User: I have an antibody Fv designed against the PRD domain of the Bacillus subtilis transcriptional regulator ManR.

Target: KFLHYEVDFVTKEIKSLQKKHSLYFTDETFESLLLHTLLMVRRIKMKQPISLSPKEMAAVKKKKEYQWTFACLQRLEPVFAIRFPEEEAVYLTLHILGGKVRYPLQ

Starting design: VH: QVQLVQSGAEVKKPGSSVKVSCKASGYTFTDYAISWVRQAPGQGLEYLGYIAPISDASNYNEKFKGRVTITADKSTSTAYMELSSLRSEDTAVYYCARTPLIPSDEEKGNVWGQGTMVTVSS VL: DVVMTQSPLSLPVTLGQPASISCRSSQSVLRFPNNNRLNWFQQRPGQSPRRLIYKASNRDSGVPDRFSGSGSGTDFTLKISRVEAEDVGVYYCMQSRHLPETFGQGTKLEIK

Structure prediction before any mutation:
Amino acid sequence: KFLHYEVDFVTKEIKSLQKKHSLYFTDETFESLLLHTLLMVRRIKMKQPISLSPKEMAAVKKKKEYQWTFACLQRLEPVFAIRFPEEEAVYLTLHILGGKVRYPLQ
Amino acid sequence: QVQLVQSGAEVKKPGSSVKVSCKASGYTFTDYAISWVRQAPGQGLEYLGYIAPISDASNYNEKFKGRVTITADKSTSTAYMELSSLRSEDTAVYYCARTPLIPSDEEKGNVWGQGTMVTVSS
Amino acid sequence: DVVMTQSPLSLPVTLGQPASISCRSSQSVLRFPNNNRLNWFQQRPGQSPRRLIYKASNRDSGVPDRFSGSGSGTDFTLKISRVEAEDVGVYYCMQSRHLPETFGQGTKLEIK
Repeated sequence: KFLHYEVDFVTKEIKSLQKKHSLYFTDETFESLLLHTLLMVRRIKMKQPISLSPKEMAAVKKKKEYQWTFACLQRLEPVFAIRFPEEEAVYLTLHILGGKVRYPLQ
Repeated sequence: QVQLVQSGAEVKKPGSSVKVSCKASGYTFTDYAISWVRQAPGQGLEYLGYIAPISDASNYNEKFKGRVTITADKSTSTAYMELSSLRSEDTAVYYCARTPLIPSDEEKGNVWGQGTMVTVSS
Repeated sequence: DVVMTQSPLSLPVTLGQPASISCRSSQSVLRFPNNNRLNWFQQRPGQSPRRLIYKASNRDSGVPDRFSGSGSGTDFTLKISRVEAEDVGVYYCMQSRHLPETFGQGTKLEIK
């Protein structure tokens, strides 16, 4: 289970990411990002790393969405007392790239 | 003005515990983390851990094997470091330091407390 | 833990001459995209440590421009272009890329 403050901090950061880059996540994408970010924090604290291939890592790290995701996660590090590995940032970037994203309506 | 003021010197026997306080003023306490560092006489600096008062999340140097507990009291803007099962090699000056929670705050400077001497002798 | 290795450990310097201190980490301290999580601290005799340099090369407020930092990844250098008497003390590098944060052993700078 996730504590109220954990959900609030991650929600705030995902909303900030959307605003800064003029992104609209569908409800499904937003909920997926929230859940998987909270699960990332749990994996790091439990020392249960994920593994991704070097080729996949290199390909995703070139994407602007990776830069945005990395900066977002970096803001969570001191608050949750963690240091996320790059694999987790790549993993969350894949959720953005594979999810439904709408740009703001005019 | 930003200040960290630590509690006074302590003399302790082996096997006991010490709790050092670090009172912050001149800034919003929950906007920064508090780190703890020690220095044995004539020796270098050694990191103990930190706390983020906004969340109560903490991280400890595993070298201390659960002997260190770092806490914060938001109502008094005070952080605490408690070291248990004291040994003579724990004799050191203990410092608290304010550290940023966000990258843009890193340039606002690094503020240290004055240090607290803890002497462990039989 | 990331091991930070400084050299030299003792650095006698003639007033007005340059000084250089090396710091090497056992693992890269570079954080994407170009943020080297490497700090330099000065501790004058009897005082608390004072940060001089953050992010490998950024001088803290109030630090004289004779201090400069350089390097990336695993190899870093602190330089003092012209040593003054007030520069006497111990200098530490510290990495904050990996938890726990770790310090080098210190370099004692003294006037010969």

How does it sit on the target?

Reply: It has no reliably predicted placement. All structures and binding outcomes here are computed, not measured. Numbering is sequential along each chain; H: and L: mark the binder's heavy and light chains, and target residues have no prefix.

User: Could H:Y50M cost the binder some of its grip?

Reply: No, the predicted grip stays as poor as before. Flexible methionine replaces an aromatic ring in CDR-H2, and the placement remains uncertain.

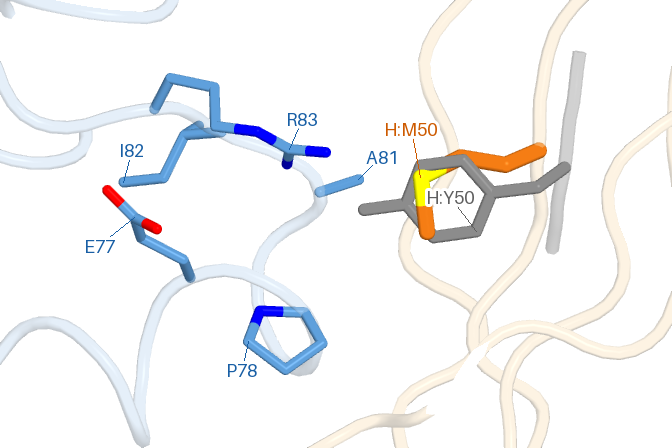
H:Y50M, with the old side chain gray, the new one orange, and target residues including P78 and A81 blue. In every panel, a dashed line is a polar contact in that particular model; only those that persist from model to model count as bonds in the text.

User: Does H:Y50W with L:L99M make the association less stable?

Reply: No, predicted stability is equally low. A larger ring in CDR-H2 and an unbranched side chain in CDR-L3 yield no dependable interface.

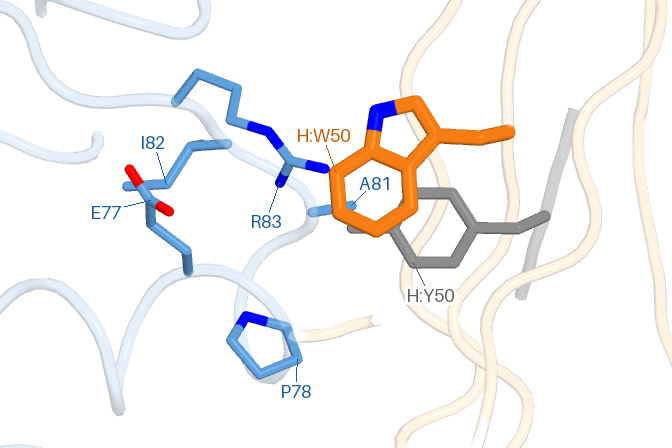
H:Y50W with target P78, A81 and R83.

User: Is L:N35Y a help, a hindrance, or neither?

Reply: Neither, as modelled. Tyrosine adds aromatic surface to CDR-L1, but the binder still finds no definite position.

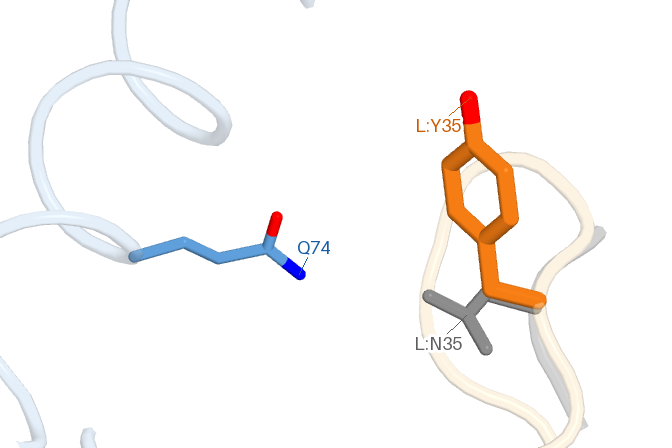
L:N35Y with target Q74.

User: If built, would H:I54F beat the current lead?

Reply: Probably not; they are predicted to be even. This bulkier hydrophobic residue in CDR-H2 leaves the docking unresolved.

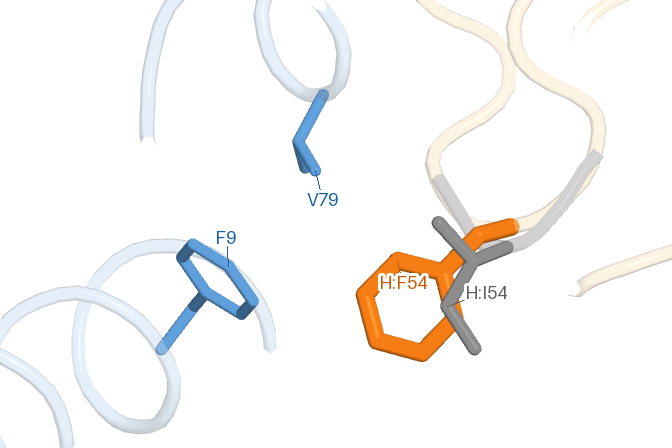
H:I54F with target F9 and V79.

User: I only have budget for mutants that improve binding. Does H:P100L qualify?

Reply: It doesn't; predicted binding is flat. Leucine lifts proline's backbone constraint in CDR-H3, yet no clear binding mode emerges.

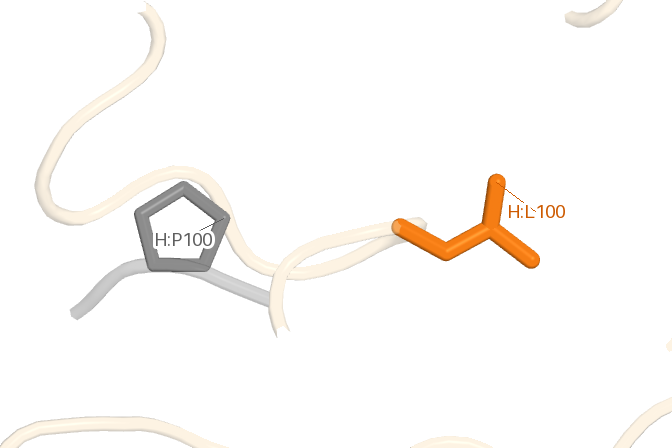
H:P100L, with the old binder overlaid on the new pose and no target residue near enough to draw.

User: Would H:Y50M with L:L99Y be preferred over the current lead?

Reply: No; neither is predicted to bind better. Removing a ring from CDR-H2 and adding one to CDR-L3 gives no trustworthy contacts.

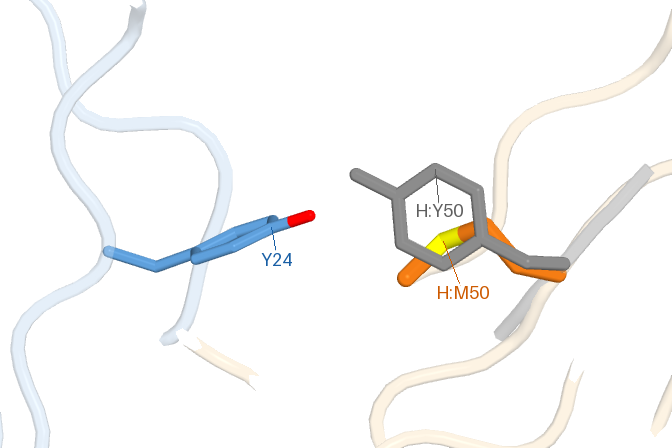
H:Y50M with target Y24, the old binder overlaid on the new pose.

User: Could H:S55V with L:R31L loosen the grip?

Reply: No, the modelled grip is just as poor. Both substitutions exchange polar side chains for hydrophobic ones, in CDR-H2 and CDR-L1, without settling the binder.

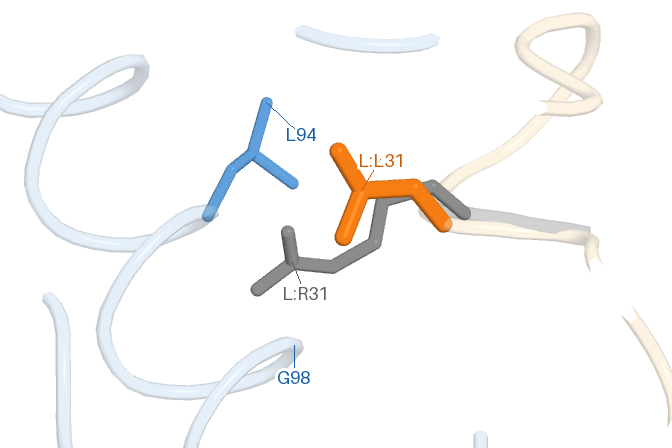
L:R31L with target L94 and G98, the old binder overlaid on the new pose.

User: Does H:S58T destabilize the association?

Reply: No, computed stability is about the same. Threonine adds a methyl group in CDR-H2, but placement stays doubtful. The starting design remains the current lead.

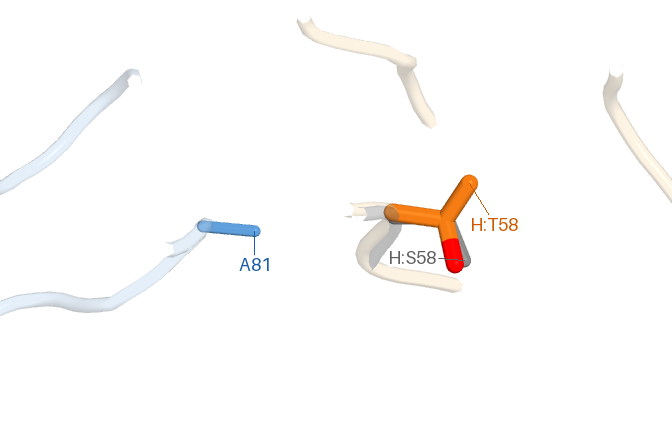
H:S58T with target A81.

User: What is your verdict on H:A33T together with H:S58T?

Reply: A predicted help, and this mutant becomes the current lead. The binder now takes a defined position, with H:T33 in CDR-H1 grazing P78 and H:T58 grazing A81. Since H:S58T alone makes little difference, H:A33T appears necessary, though it may need its partner. Such light contacts do not explain the gain.

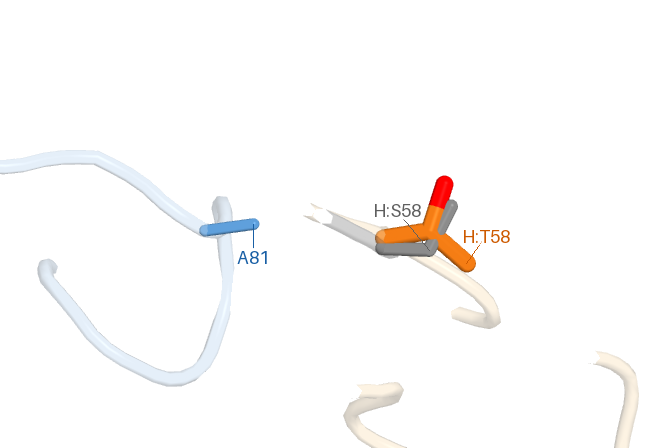
H:S58T in the double mutant, with target A81.

User: Would L:L99D, once built, beat the current lead?

Reply: Probably not; the predictions are about even, so leucine stays. In CDR-L3, L:L99 rests against I82 and R83, whereas aspartate forms a salt bridge with R83. The backbone hydrogen bond from L:S96 to R83 disappears and heavy-chain packing shifts, so gains and losses plausibly cancel.

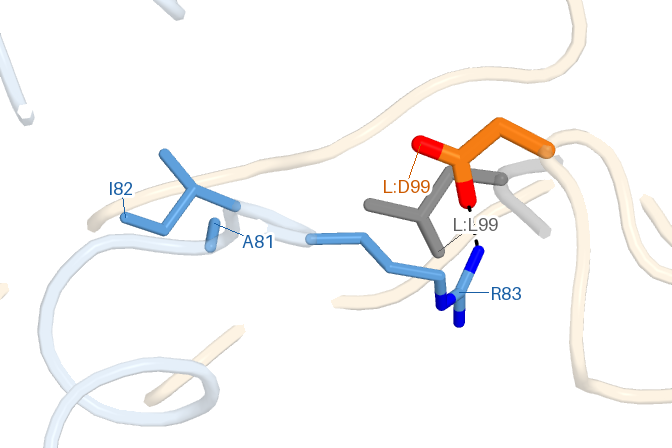
L:L99D with target A81, I82 and R83.

User: Does H:A52Q with H:L101E qualify for my budget?

Reply: It doesn't; predicted binding falls sharply. In the current lead, H:A52 in CDR-H2 brushes P78 and V79, and H:L101 in CDR-H3 lies against P78. The mutant has no reliable placement. That nonpolar patch probably accommodates a larger polar group or a charge poorly, but neither substitution can be blamed individually.

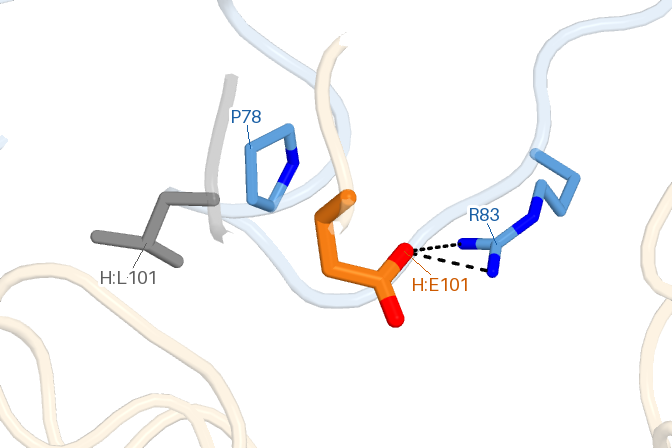
H:L101E with target P78 and R83, the old binder overlaid on the new pose.

User: Would L:R31M be preferred for engaging the target?

Reply: No, the current lead is predicted to bind better. Its CDR-L1 arginine leans on F70, forms a salt bridge with E77 and hydrogen-bonds to the F84 backbone. Methionine contacts F70 and Q74 but makes neither polar link. That loss seems to outweigh both new contacts elsewhere and the removal of a positive charge near R83.

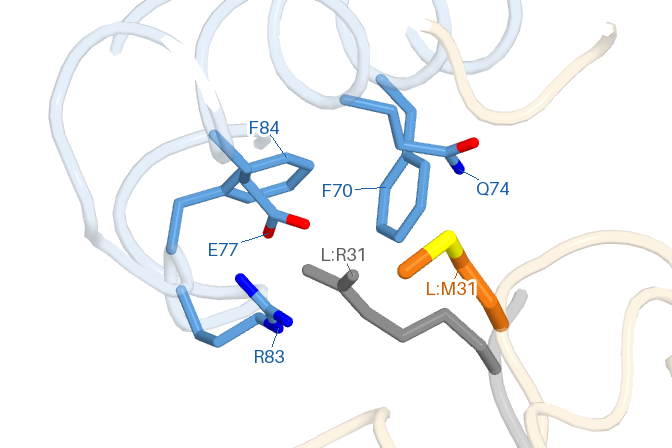
L:R31M with target F70, Q74, E77, R83 and F84.

User: Could H:S104E cost some grip?

Reply: No, the predicted grip tightens, and the substitution joins the current lead. Serine at this CDR-H3 position has no lasting target contact, while the longer, negative glutamate forms a salt bridge with R75. H:P103 also settles against R75, and H:L101 against V79, suggesting that the charge pair anchors the loop.

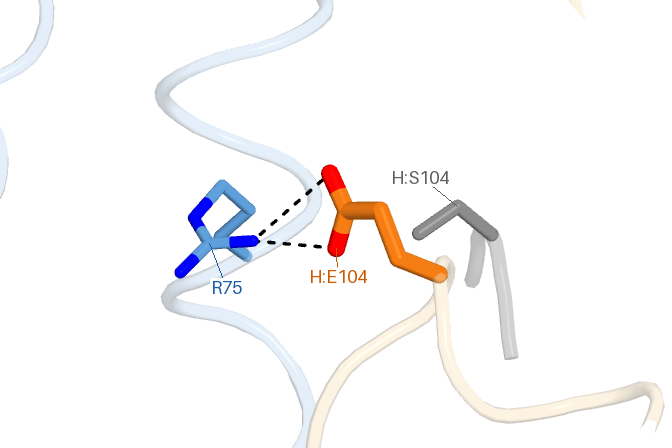
H:S104E with target R75.

User: Does H:A57F make the complex less stable?

Reply: No, modelled stability is about the same, and alanine stays. H:A57 in CDR-H2 sits against F80, but the mutant docks differently, with phenylalanine against the target's Y103 and P104. The ring may fit the original site poorly, and the alternative brings no advantage.

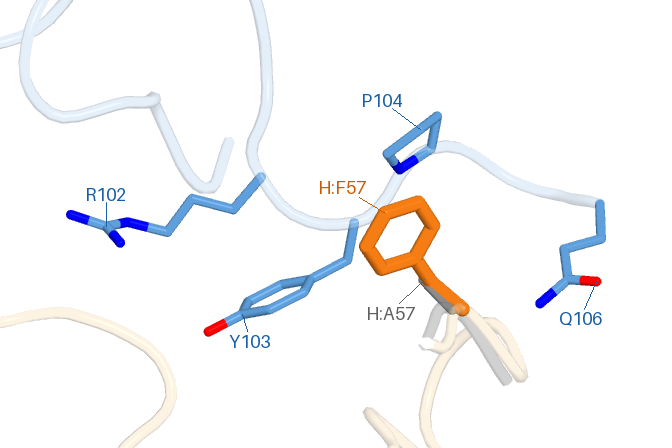
H:A57F with target R102, Y103, P104 and Q106, the old binder overlaid on the new pose.

User: Is H:Y50M with H:P103Q a help, a hindrance, or neither?

Reply: Probably a hindrance, by prediction, so neither is kept. Methionine preserves tyrosine's contact with A81, but glutamine gives up proline's packing against R75 and only skims P78. The salt bridge from H:E104 to R75 also goes, as does the contact of H:L101 with V79, though other packing appears. Proline may hold CDR-H3 in shape, but its effect is not isolated.

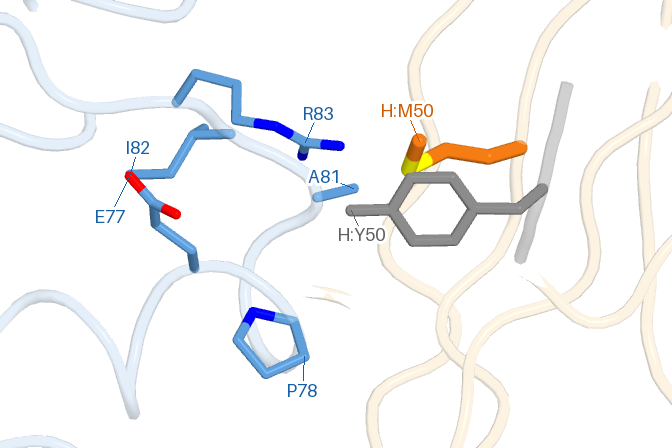
H:Y50M with target P78, A81 and R83.

User: Would a mutant with H:Y50I and H:A57Q beat the current lead?

Reply: Probably not; it is expected to fall short. Isoleucine scarcely reaches A81, where tyrosine packs. Glutamine keeps alanine's F80 contact, adds Y5 and V79, and hydrogen-bonds to Y5 and K45. Meanwhile, H:S55 loses its packing against V79, and H:P103 against R75. New contacts apparently fail to repay those disturbed, and either substitution could be responsible.

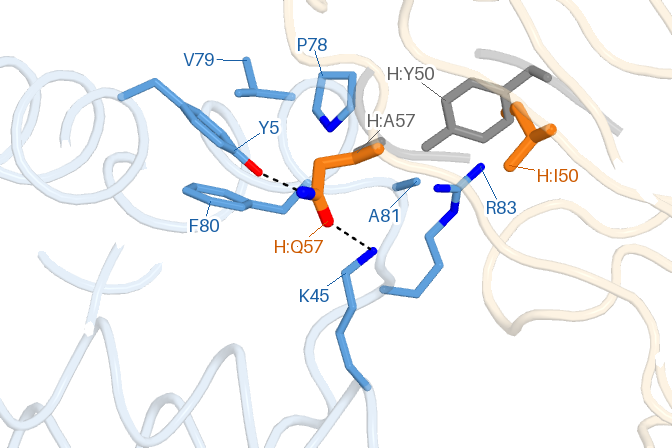
H:A57Q and H:Y50I with target Y5, K45, V79, F80 and A81.

User: Does L:S96E earn a place in my budget?

Reply: It does; predicted binding rises slightly, and it enters the current lead. Both residues at this CDR-L3 position hydrogen-bond to R83 through their backbone, so the contacts do not explain the gain. Extra negative charge near that arginine may help.

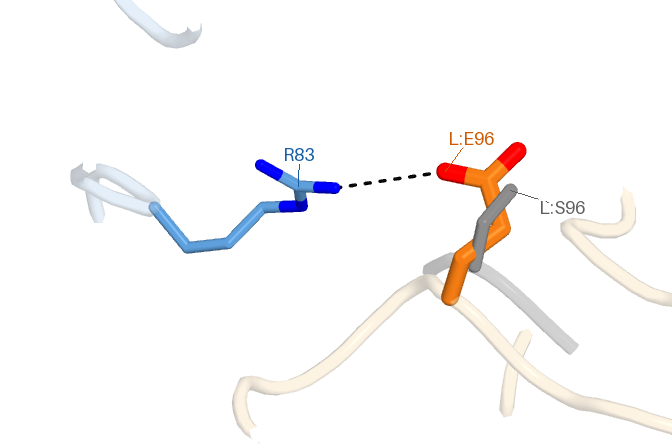
L:S96E with target R83.

User: Would L:R31W with L:F32V be preferred over the current lead?

Reply: No, the current lead binds better in the predictions. Tryptophan lies against F70 and L73 and hydrogen-bonds to the F70 backbone, but forfeits arginine's links to E77 and F84. Valine reaches only F70, where phenylalanine also covers Y66 and Q67. H:N59 loses its hydrogen bond to the A81 backbone too. Both CDR-L1 substitutions may contribute, and the result agrees with L:R31M.

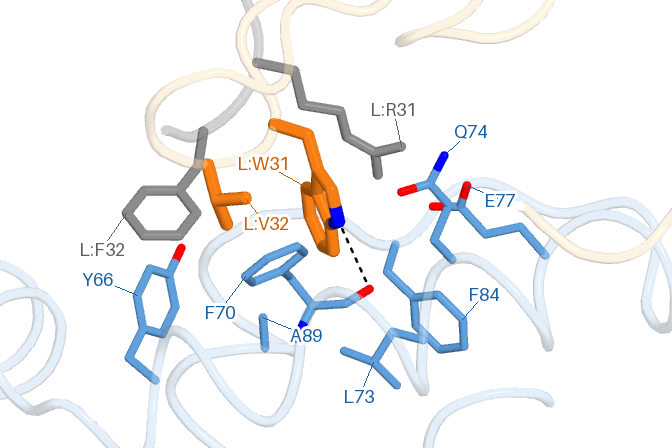
L:R31W and L:F32V with target Y66, F70, L73, E77 and F84.

User: Which design comes out best overall?

Reply: The one carrying H:A33T, H:S58T, H:S104E and L:S96E. It is predicted to bind far better than the start, with moderate confidence in its interface.

Its sequence: VH: QVQLVQSGAEVKKPGSSVKVSCKASGYTFTDYTISWVRQAPGQGLEYLGYIAPISDATNYNEKFKGRVTITADKSTSTAYMELSSLRSEDTAVYYCARTPLIPEDEEKGNVWGQGTMVTVSS VL: DVVMTQSPLSLPVTLGQPASISCRSSQSVLRFPNNNRLNWFQQRPGQSPRRLIYKASNRDSGVPDRFSGSGSGTDFTLKISRVEAEDVGVYYCMQERHLPETFGQGTKLEIK

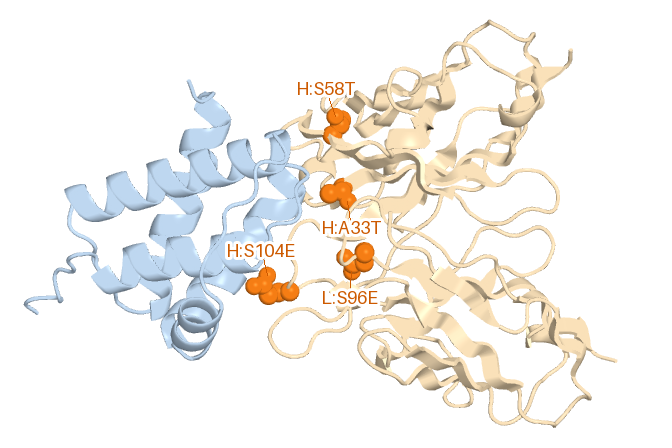
The whole final complex, with the target pale blue, the binder pale orange, and side chains that differ from the start as orange spheres.

User: What does this target want from a binder?

Reply: The predictions favor complementary charges around nonpolar packing. H:E104 pairs with R75, L:R31 with E77, and L:E101 with R83, which also takes a backbone hydrogen bond from L:E96.

For packing, they favor aromatic L:F32 against Y66, Q67 and F70, hydrophobic H:L101 against P78 and V79, and H:P103 against Q74 and R75. CDR-H2 sets H:Y50 on A81, H:I54 on F9 and small H:A57 on F80, while polar H:S55 and H:N59 hydrogen-bond to the target backbone. The threonine pair H:T33 and H:T58 is favored despite minimal contact.

They argue against replacing L:R31 with a hydrophobic residue. More tentatively, because these substitutions come in pairs, they disfavor shrinking H:Y50 or L:F32, replacing H:P103, and putting long polar or charged side chains at H:A52 and H:L101, beside P78 and V79.